Redesigning a minibinder against the ATP synthase epsilon chain

The starting design is a 66-residue minibinder that sets two helices and a short strand against the ATP synthase epsilon chain from Planctomycetaceae. The structures and binding outcomes described here all come from computation, and none has been measured.

Target: MAQEFRLLLVTPETTLLDQSIQSLRCTLFDGQIGILPGRMPMVGRLGYGELAFRSEGGVEVSYFVDGGFLQVQGDVISVLTEQAIPLSELSAADAEKLLAEALARPAIGDEQCNARERDQSRARAMLMLSDQK

Starting binder: SKRREIRELFRELMREGDDIDFGIIFYDPDDPDNFRRFIDDPDEARKARRLIRLRRRILRLVAELQ

This is the structural model for those sequences.
Amino acid sequence: MAQEFRLLLVTPETTLLDQSIQSLRCTLFDGQIGILPGRMPMVGRLGYGELAFRSEGGVEVSYFVDGGFLQVQGDVISVLTEQAIPLSELSAADAEKLLAEALARPAIGDEQCNARERDQSRARAMLMLSDQK
Amino acid sequence: SKRREIRELFRELMREGDDIDFGIIFYDPDDPDNFRRFIDDPDEARKARRLIRLRRRILRLVAELQ
Repeated sequence: MAQEFRLLLVTPETTLLDQSIQSLRCTLFDGQIGILPGRMPMVGRLGYGELAFRSEGGVEVSYFVDGGFLQVQGDVISVLTEQAIPLSELSAADAEKLLAEALARPAIGDEQCNARERDQSRARAMLMLSDQK
Repeated sequence: SKRREIRELFRELMREGDDIDFGIIFYDPDDPDNFRRFIDDPDEARKARRLIRLRRRILRLVAELQ
């Protein structure tokens, strides 16, 4: 008997998804993880990258997520992120522009350098994911 | 408003996350001290519990909007 999860994908502005899924894989800040039914409860930090799930109908759906937090408890997976963009709406051209801007931005001091590095990492992840579709 | 409160809690969640040394924590919801067996530093264990509480507050408010 196949078990399902309830996926809650939430941003500060709205609940983007509240649906049944069969499985999920996502990008944590230090690697990728796959989640199947029967998983121990966990919490993890999301990186910049793909969040993909198999819908109830067996179709795989992918989003780009902009960091955040994931929690698995029981049959509920909650993903709290600042932004999630469906793969179909992700633009390689936009990602290239964001990367070019981040690379061109001068940065003085630790705070500005760290922000530039985060913006570069986010843009590279968006570009890599858009190139894979 | 509840939406403004949700935005504020998200900002707090992200700030707390930036200050955290762990990536993944497995835990037992029936044993809230389970973090201590994985996280030796009591300050990091408190941060993990706070993140779970912040997430719970956010999801409760979201459910109340719907």

The binder's first helix lies across the target's V10 to E13 and L80 to E82, with F10 in the middle. Its G23, I25 and Y27 pair backbone to backbone with the target's R45, V43 and P41. Its second helix rests on the target's F69, Q71 and L80. Each variant is built on the best design so far, the current lead, and compared with it.

We begin with R3Y, F10Y, L51S and L59R. R3 hydrogen-bonds to the backbone of the target's P12 and E13, F10 sits against target V10, T11, P12, L80 and T81, L51 covers target F69, and L59 only grazes the surface. These swaps bring predicted binding down. The pose shifts, Y3 loses the hydrogen bonds and S51 has no lasting contact, though R59 reaches target Q71. Y10 leaves target V10 and T11 and bonds to the backbone of E82. Its hydroxyl may pull the ring out of place, but the blame cannot be divided.

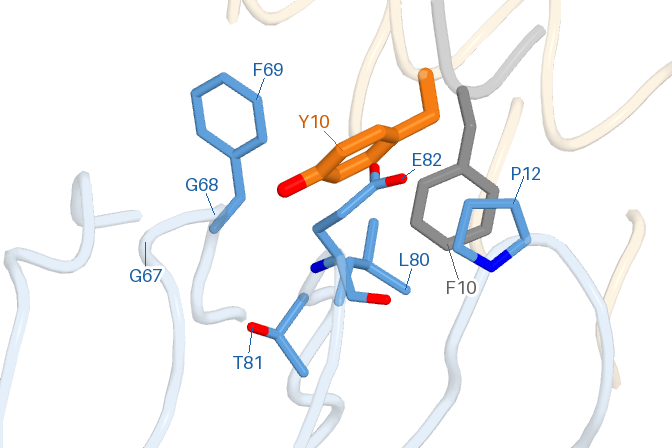
F10Y near target P12, L80, T81 and E82, with the old side chain gray, the new one orange and the target's residues blue. Dashes in these pictures mark polar contacts in a single prediction; the text counts only contacts that most of the models share.

R3M changes just the arginine that bonds to the target's P12 and E13. Against the current lead, this variant loses on predicted affinity. M3 still touches E13, but the hydrogen bonds go, as does the salt bridge from binder R7 to E13. This acidic loop with exposed backbone probably needs a charged donor, which methionine is not.

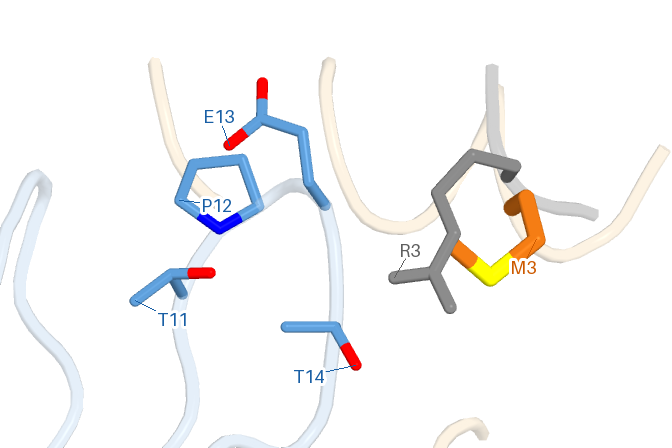
R3M beside target T11, P12, E13 and T14.

Next come I6L, G17P and L51F. I6 leans on target P12, G17 skims target R45 and F69, and L51 lies on F69. Modelled binding under these swaps is impaired. L6 keeps its contact and F51 adds target V43, but binder L13 lets go of target L80 and R55 loses its bond to target S78. A proline in the first helix or a bulkier residue under the second could each disturb the fit.

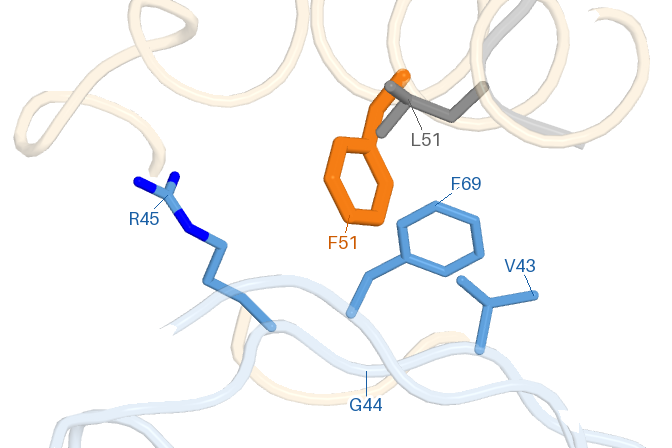
L51F with target V43, G44, R45 and F69.

R55K alters the second-helix residue that hydrogen-bonds to the target's Q71 and S78 and lies along L80. With it, computed binding comes out about equal to the current lead's. K55 keeps Q71 and L80, gives up S78 and gains F69. Either side chain offers a greasy stem and a donor tip, which seems sufficient. The arginine stays.

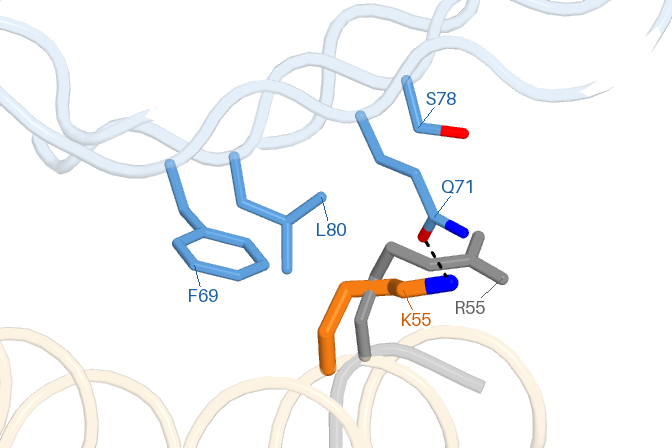
R55K among target F69, Q71, S78 and L80.

L13M, I24V and I25V go in together. L13 touches target F69 and L80, I24 touches target L28 and M42, and I25 pairs with the backbone of target V43. The prediction is no change in binding. The new residues keep the same partners, as one might expect of conservative hydrophobic swaps, and the set is not carried forward.

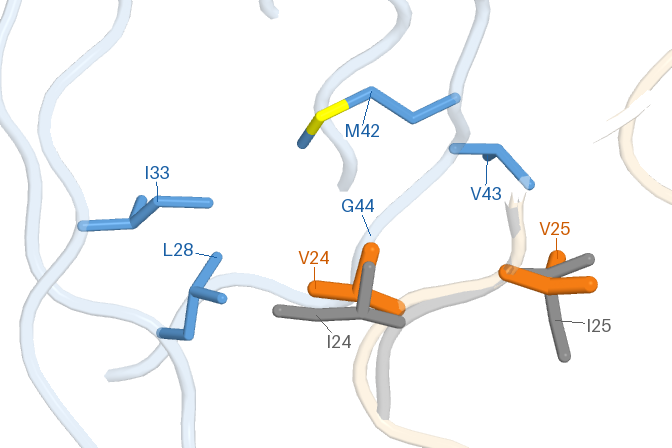
I24V and I25V against target L28, I33, M42 and V43.

R7M, I20P and G23R replace the arginine salt-bridged to target E13 and two loop residues whose backbones bond to target R45. Predicted affinity goes down sharply. M7 touches target P12 instead, and P20 and R23 both lose their bonds, although binder D19 and F22 now meet R45. Proline has no amide hydrogen and restricts the backbone, so a distorted loop may add to the cost of the lost salt bridge.

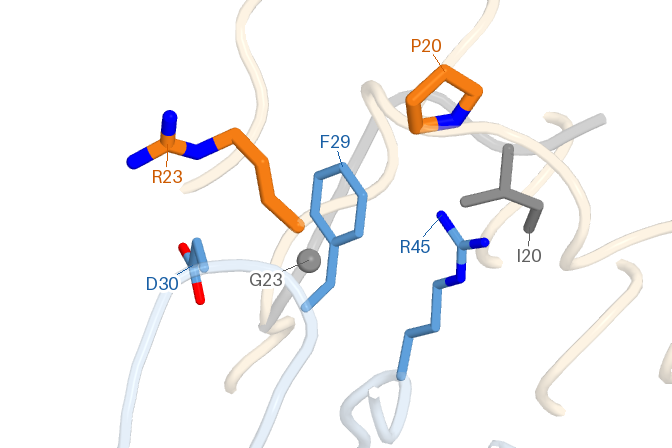
G23R and I20P near target F29, D30 and R45.

I20A, F26P and Y27F follow. I20 bonds through its backbone to target R45, F26 lies on target M40 and M42, and Y27 rests on target P41 and M42 while hydrogen-bonding to Q71 and Q73. These swaps bring predicted binding up, and the variant becomes the lead. A20 keeps its bond, P26 makes only light contact, and F27 trades side-chain hydrogen bonds for packing that takes in target V43 and Q71. Binder F22 now lies against target R45 and bonds to it through its backbone. A better-seated ring and loop may explain the gain, though no swap is isolated.

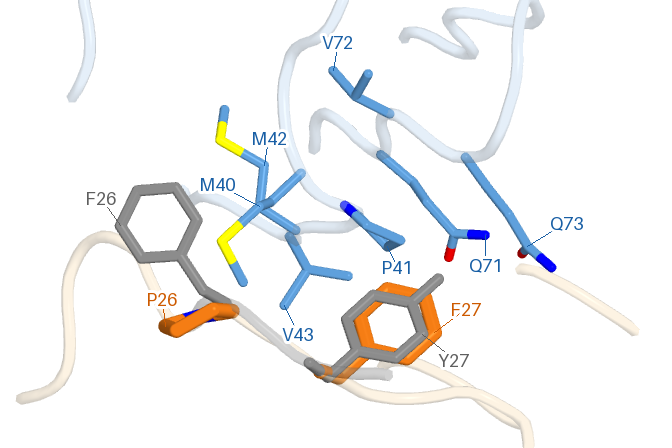
Y27F and F26P along target M40 to V43, with Q71 and Q73.

I25V is now tried alone. In this lead, I25 both pairs with the target's V43 backbone and touches that residue's side chain. Against the current lead, the variant wins on predicted affinity and takes its place. V25 keeps the backbone bond, and binder F35 comes onto V43, perhaps using room the smaller residue frees. The same swap was part of a neutral set earlier, so its benefit may depend on its neighbors.

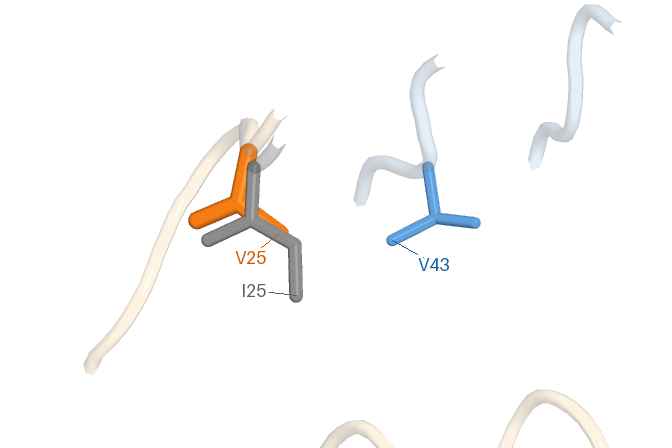
I25V next to target V43.

R7A, P26R and F27A change the salt bridge to target E13, the proline on target M40, and the ring spanning target P41 to V43, Q71 and Q73. Modelled binding under these swaps is severely impaired. A7 cannot bridge, and binder R3 loses its bond to target P12. R26 puts a positive charge close to target R39, while A27 holds only P41. Lost pairing, repulsion and an emptied hydrophobic site could all contribute.

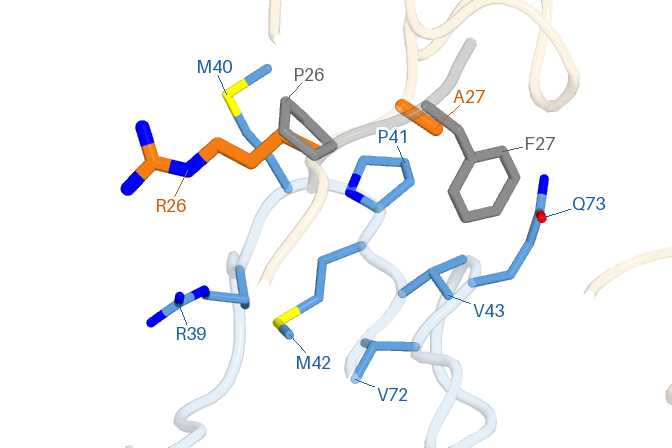
F27A and P26R with target R39 to V43 and Q73.

L51Y replaces the leucine on the target's F69. With it, computed binding comes out weaker than for the current lead. Y51 reaches target V43 as well, but binder F27 loses V43, and A20 and F22 each lose a contact with target R45. The ring probably crowds its neighbors. Since variants with serine or phenylalanine here also fell back, leucine looks about the size this space accepts.

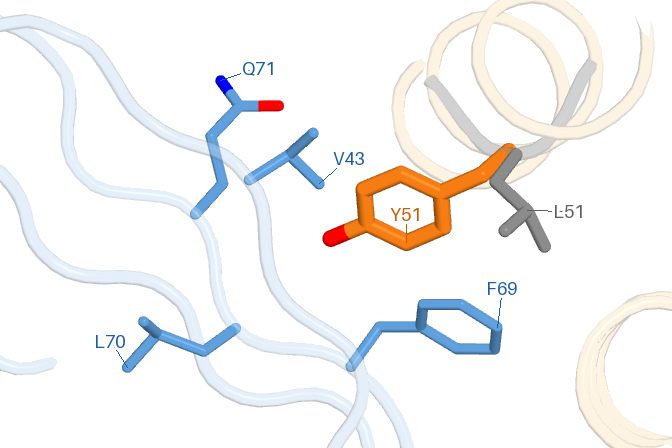
L51Y beside target V43, F69 and Q71.

G17Y adds a side chain at the end of the first helix, where the glycine backbone now bonds to target R45. The prediction is a worse binder. Y17 lies against R45 and binder D18 forms a salt bridge with it, but the backbone bonds from positions 17, 20 and 22 disappear. Glycine likely leaves the room this loop needs to cradle the arginine.

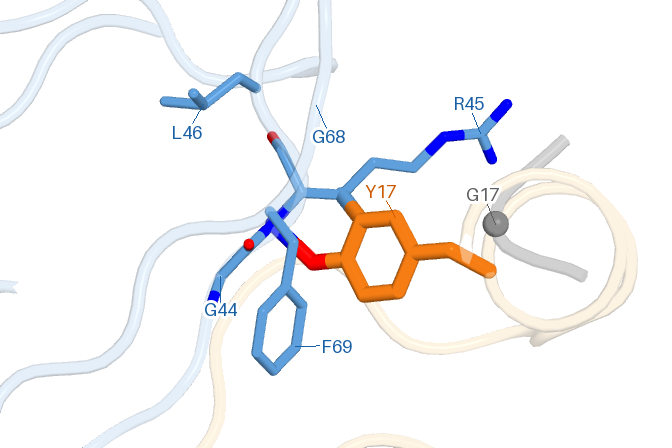
G17Y near target G44, R45, G68 and F69.

F22M changes the loop residue whose ring and backbone both engage target R45. Predicted affinity goes down a long way. M22 turns to target G44 and F69, and binder G23 loses its backbone pairing with R45. A flat ring is a good partner for arginine, and this one probably also holds the loop in position for the strand that follows.

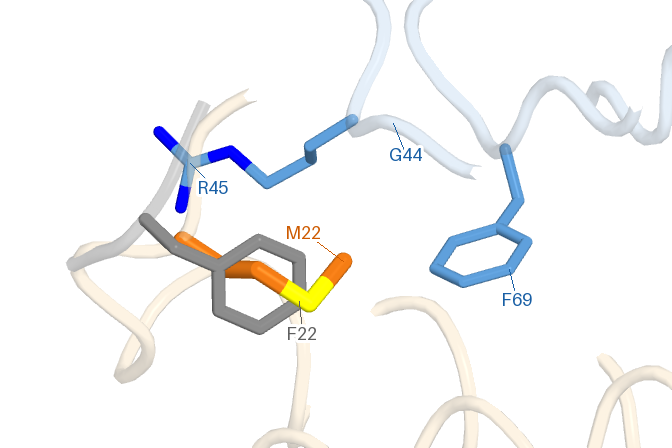
F22M with target G44, R45 and F69.

G23I, I24L, F38Y and I52L come as a group. G23 pairs with the backbone of target R45, I24 touches target L28, M42 and G44, F38 has no lasting target contact, and I52 touches target V43. These swaps bring predicted binding up, giving a new lead. I23 keeps the pairing and covers target L28, F29 and D30, while L24 trades target G44 for I33. Y38 stays off the target and L52 only brushes it. Added hydrophobic cover at 23 and 24 is the likeliest reason. Arginine at 23, in different company, made no such cover.

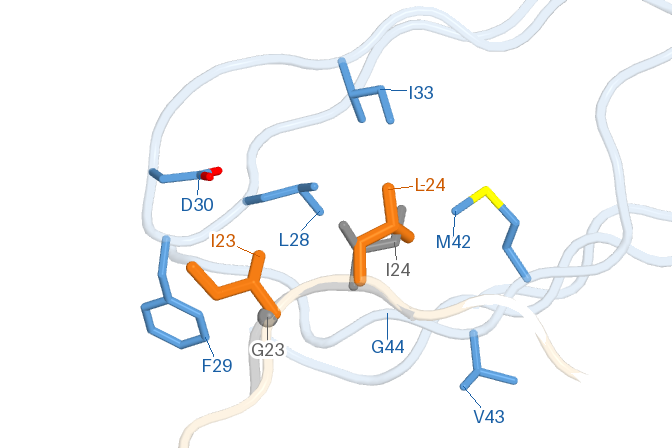
I24L and G23I against target L28, F29, D30, I33 and M42.

R3K, D21E and P26L alter the arginine on the target's P12 and E13, an aspartate at the fringe of target R45, and the proline on target M40. Against the current lead, this variant loses heavily on predicted affinity. K3 makes no lasting contact, and binder R7 no longer lies against E13. E21 remains peripheral, and L26 adds target M42. Together with R3M, this suggests that position 3 needs arginine's forked donor group as well as its charge, though the other swaps may share the cost.

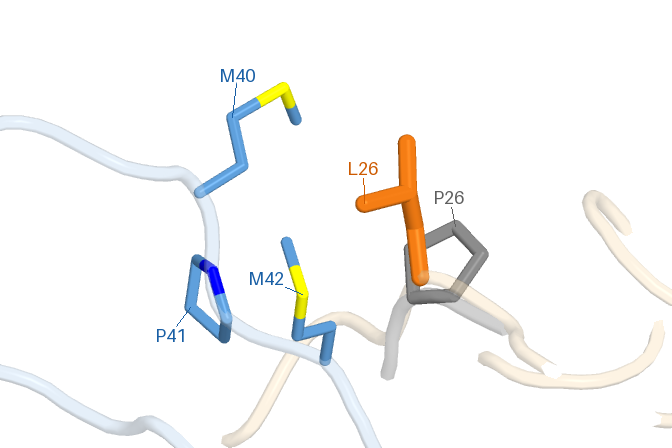
P26L beside target M40, P41 and M42.

In G17E, F22Y, P26K and I58G, the old G17 and F22 hold target R45, P26 touches target M40, and I58 covers target L80. Modelled binding under these swaps is greatly impaired. The pose shifts, E17 has no steady partner and G58 leaves L80 largely uncovered. Y22 touches target F29 and R45 without the backbone bond, and K26 moves to target M42. Binder R3 and F10 lose contacts too, so the damage seems spread across the interface.

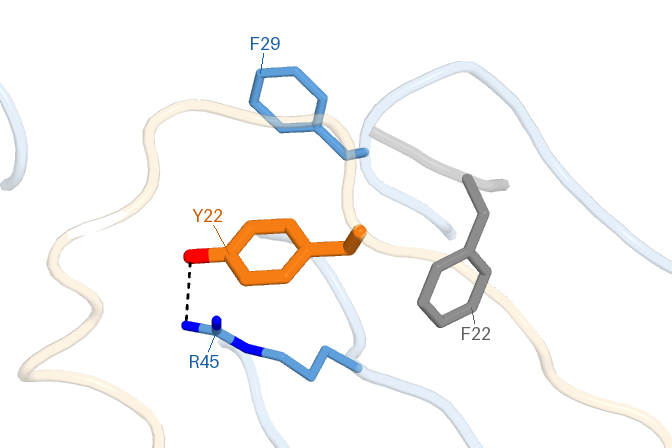
F22Y with target F29 and R45, the old binder laid onto the new pose.

D18Y replaces an aspartate that only skirts the target's R45 and R118. With it, computed binding comes out about equal to the current lead's. Y18 lies against R118, but this contact at the rim apparently adds little, and the aspartate stays.

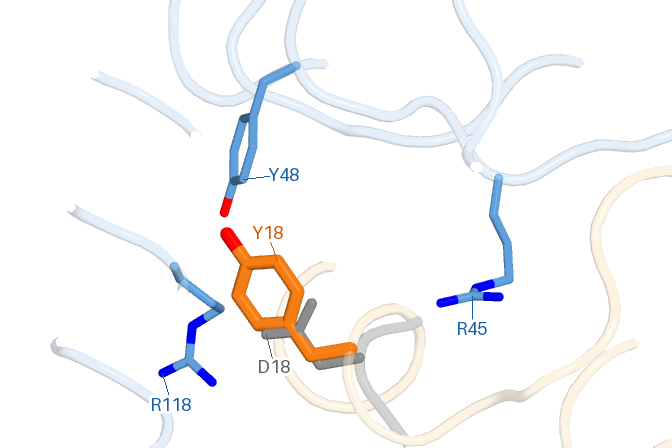
D18Y near target R45, Y48 and R118.

F10Y, D21W and L24F change the ring on target V10 to P12, L80 and T81, the aspartate near target R45, and the leucine on target L28, I33 and M42. The prediction is a much worse binder. Y10 again leaves V10 and T11 and bonds to the backbone of target E82, while binder R3 and R7 lose contacts with the target's P12–E13 loop. W21 finds no steady partner and F24 loses L28. The repeat makes the hydroxyl a suspect, although F10Y is never tested alone.

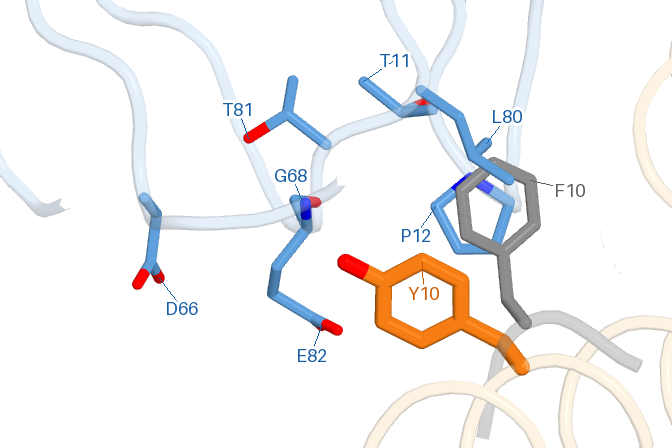
F10Y among target T11, P12, L80, T81 and E82.

The best design overall is the lead that emerged with G23I, I24L, F38Y and I52L, which also carries I20A, I25V, F26P and Y27F. It is predicted to bind far better than the start, with a confidently modelled interface.

Final binder: SKRREIRELFRELMREGDDADFILVPFDPDDPDNFRRYIDDPDEARKARRLLRLRRRILRLVAELQ

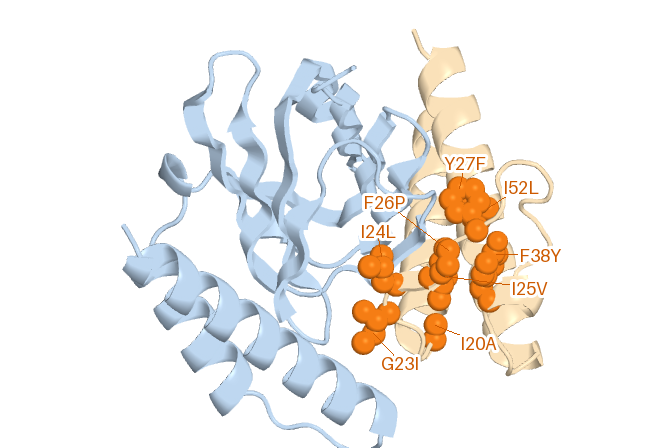
The final complex, with the target pale blue, the binder pale orange and the side chains that differ from the start as orange spheres.

On the first helix, the predictions favor arginines at binder positions 3 and 7 for the target's P12–E13 loop, and phenylalanine at 10 for its V10 and L80 patch. Around target R45, they favor glycine at 17, phenylalanine at 22 and a loop free to offer its backbone. Along the strand, they favor intact backbone pairing, with isoleucine at 23 and leucine at 24 over target L28, a small valine at 25, and proline at 26 followed by phenylalanine at 27, although most of these arrived in groups. The second helix fares best with leucine at 51 on target F69, a long basic residue at 55 for target Q71, and isoleucine kept at 58 over target L80. The predictions argue against rings at 17 or 51, and more tentatively against a hydroxyl at 10 or positive charge near target R39. An extra contact seems worth little if it unseats the binder from the target's E13 or R45.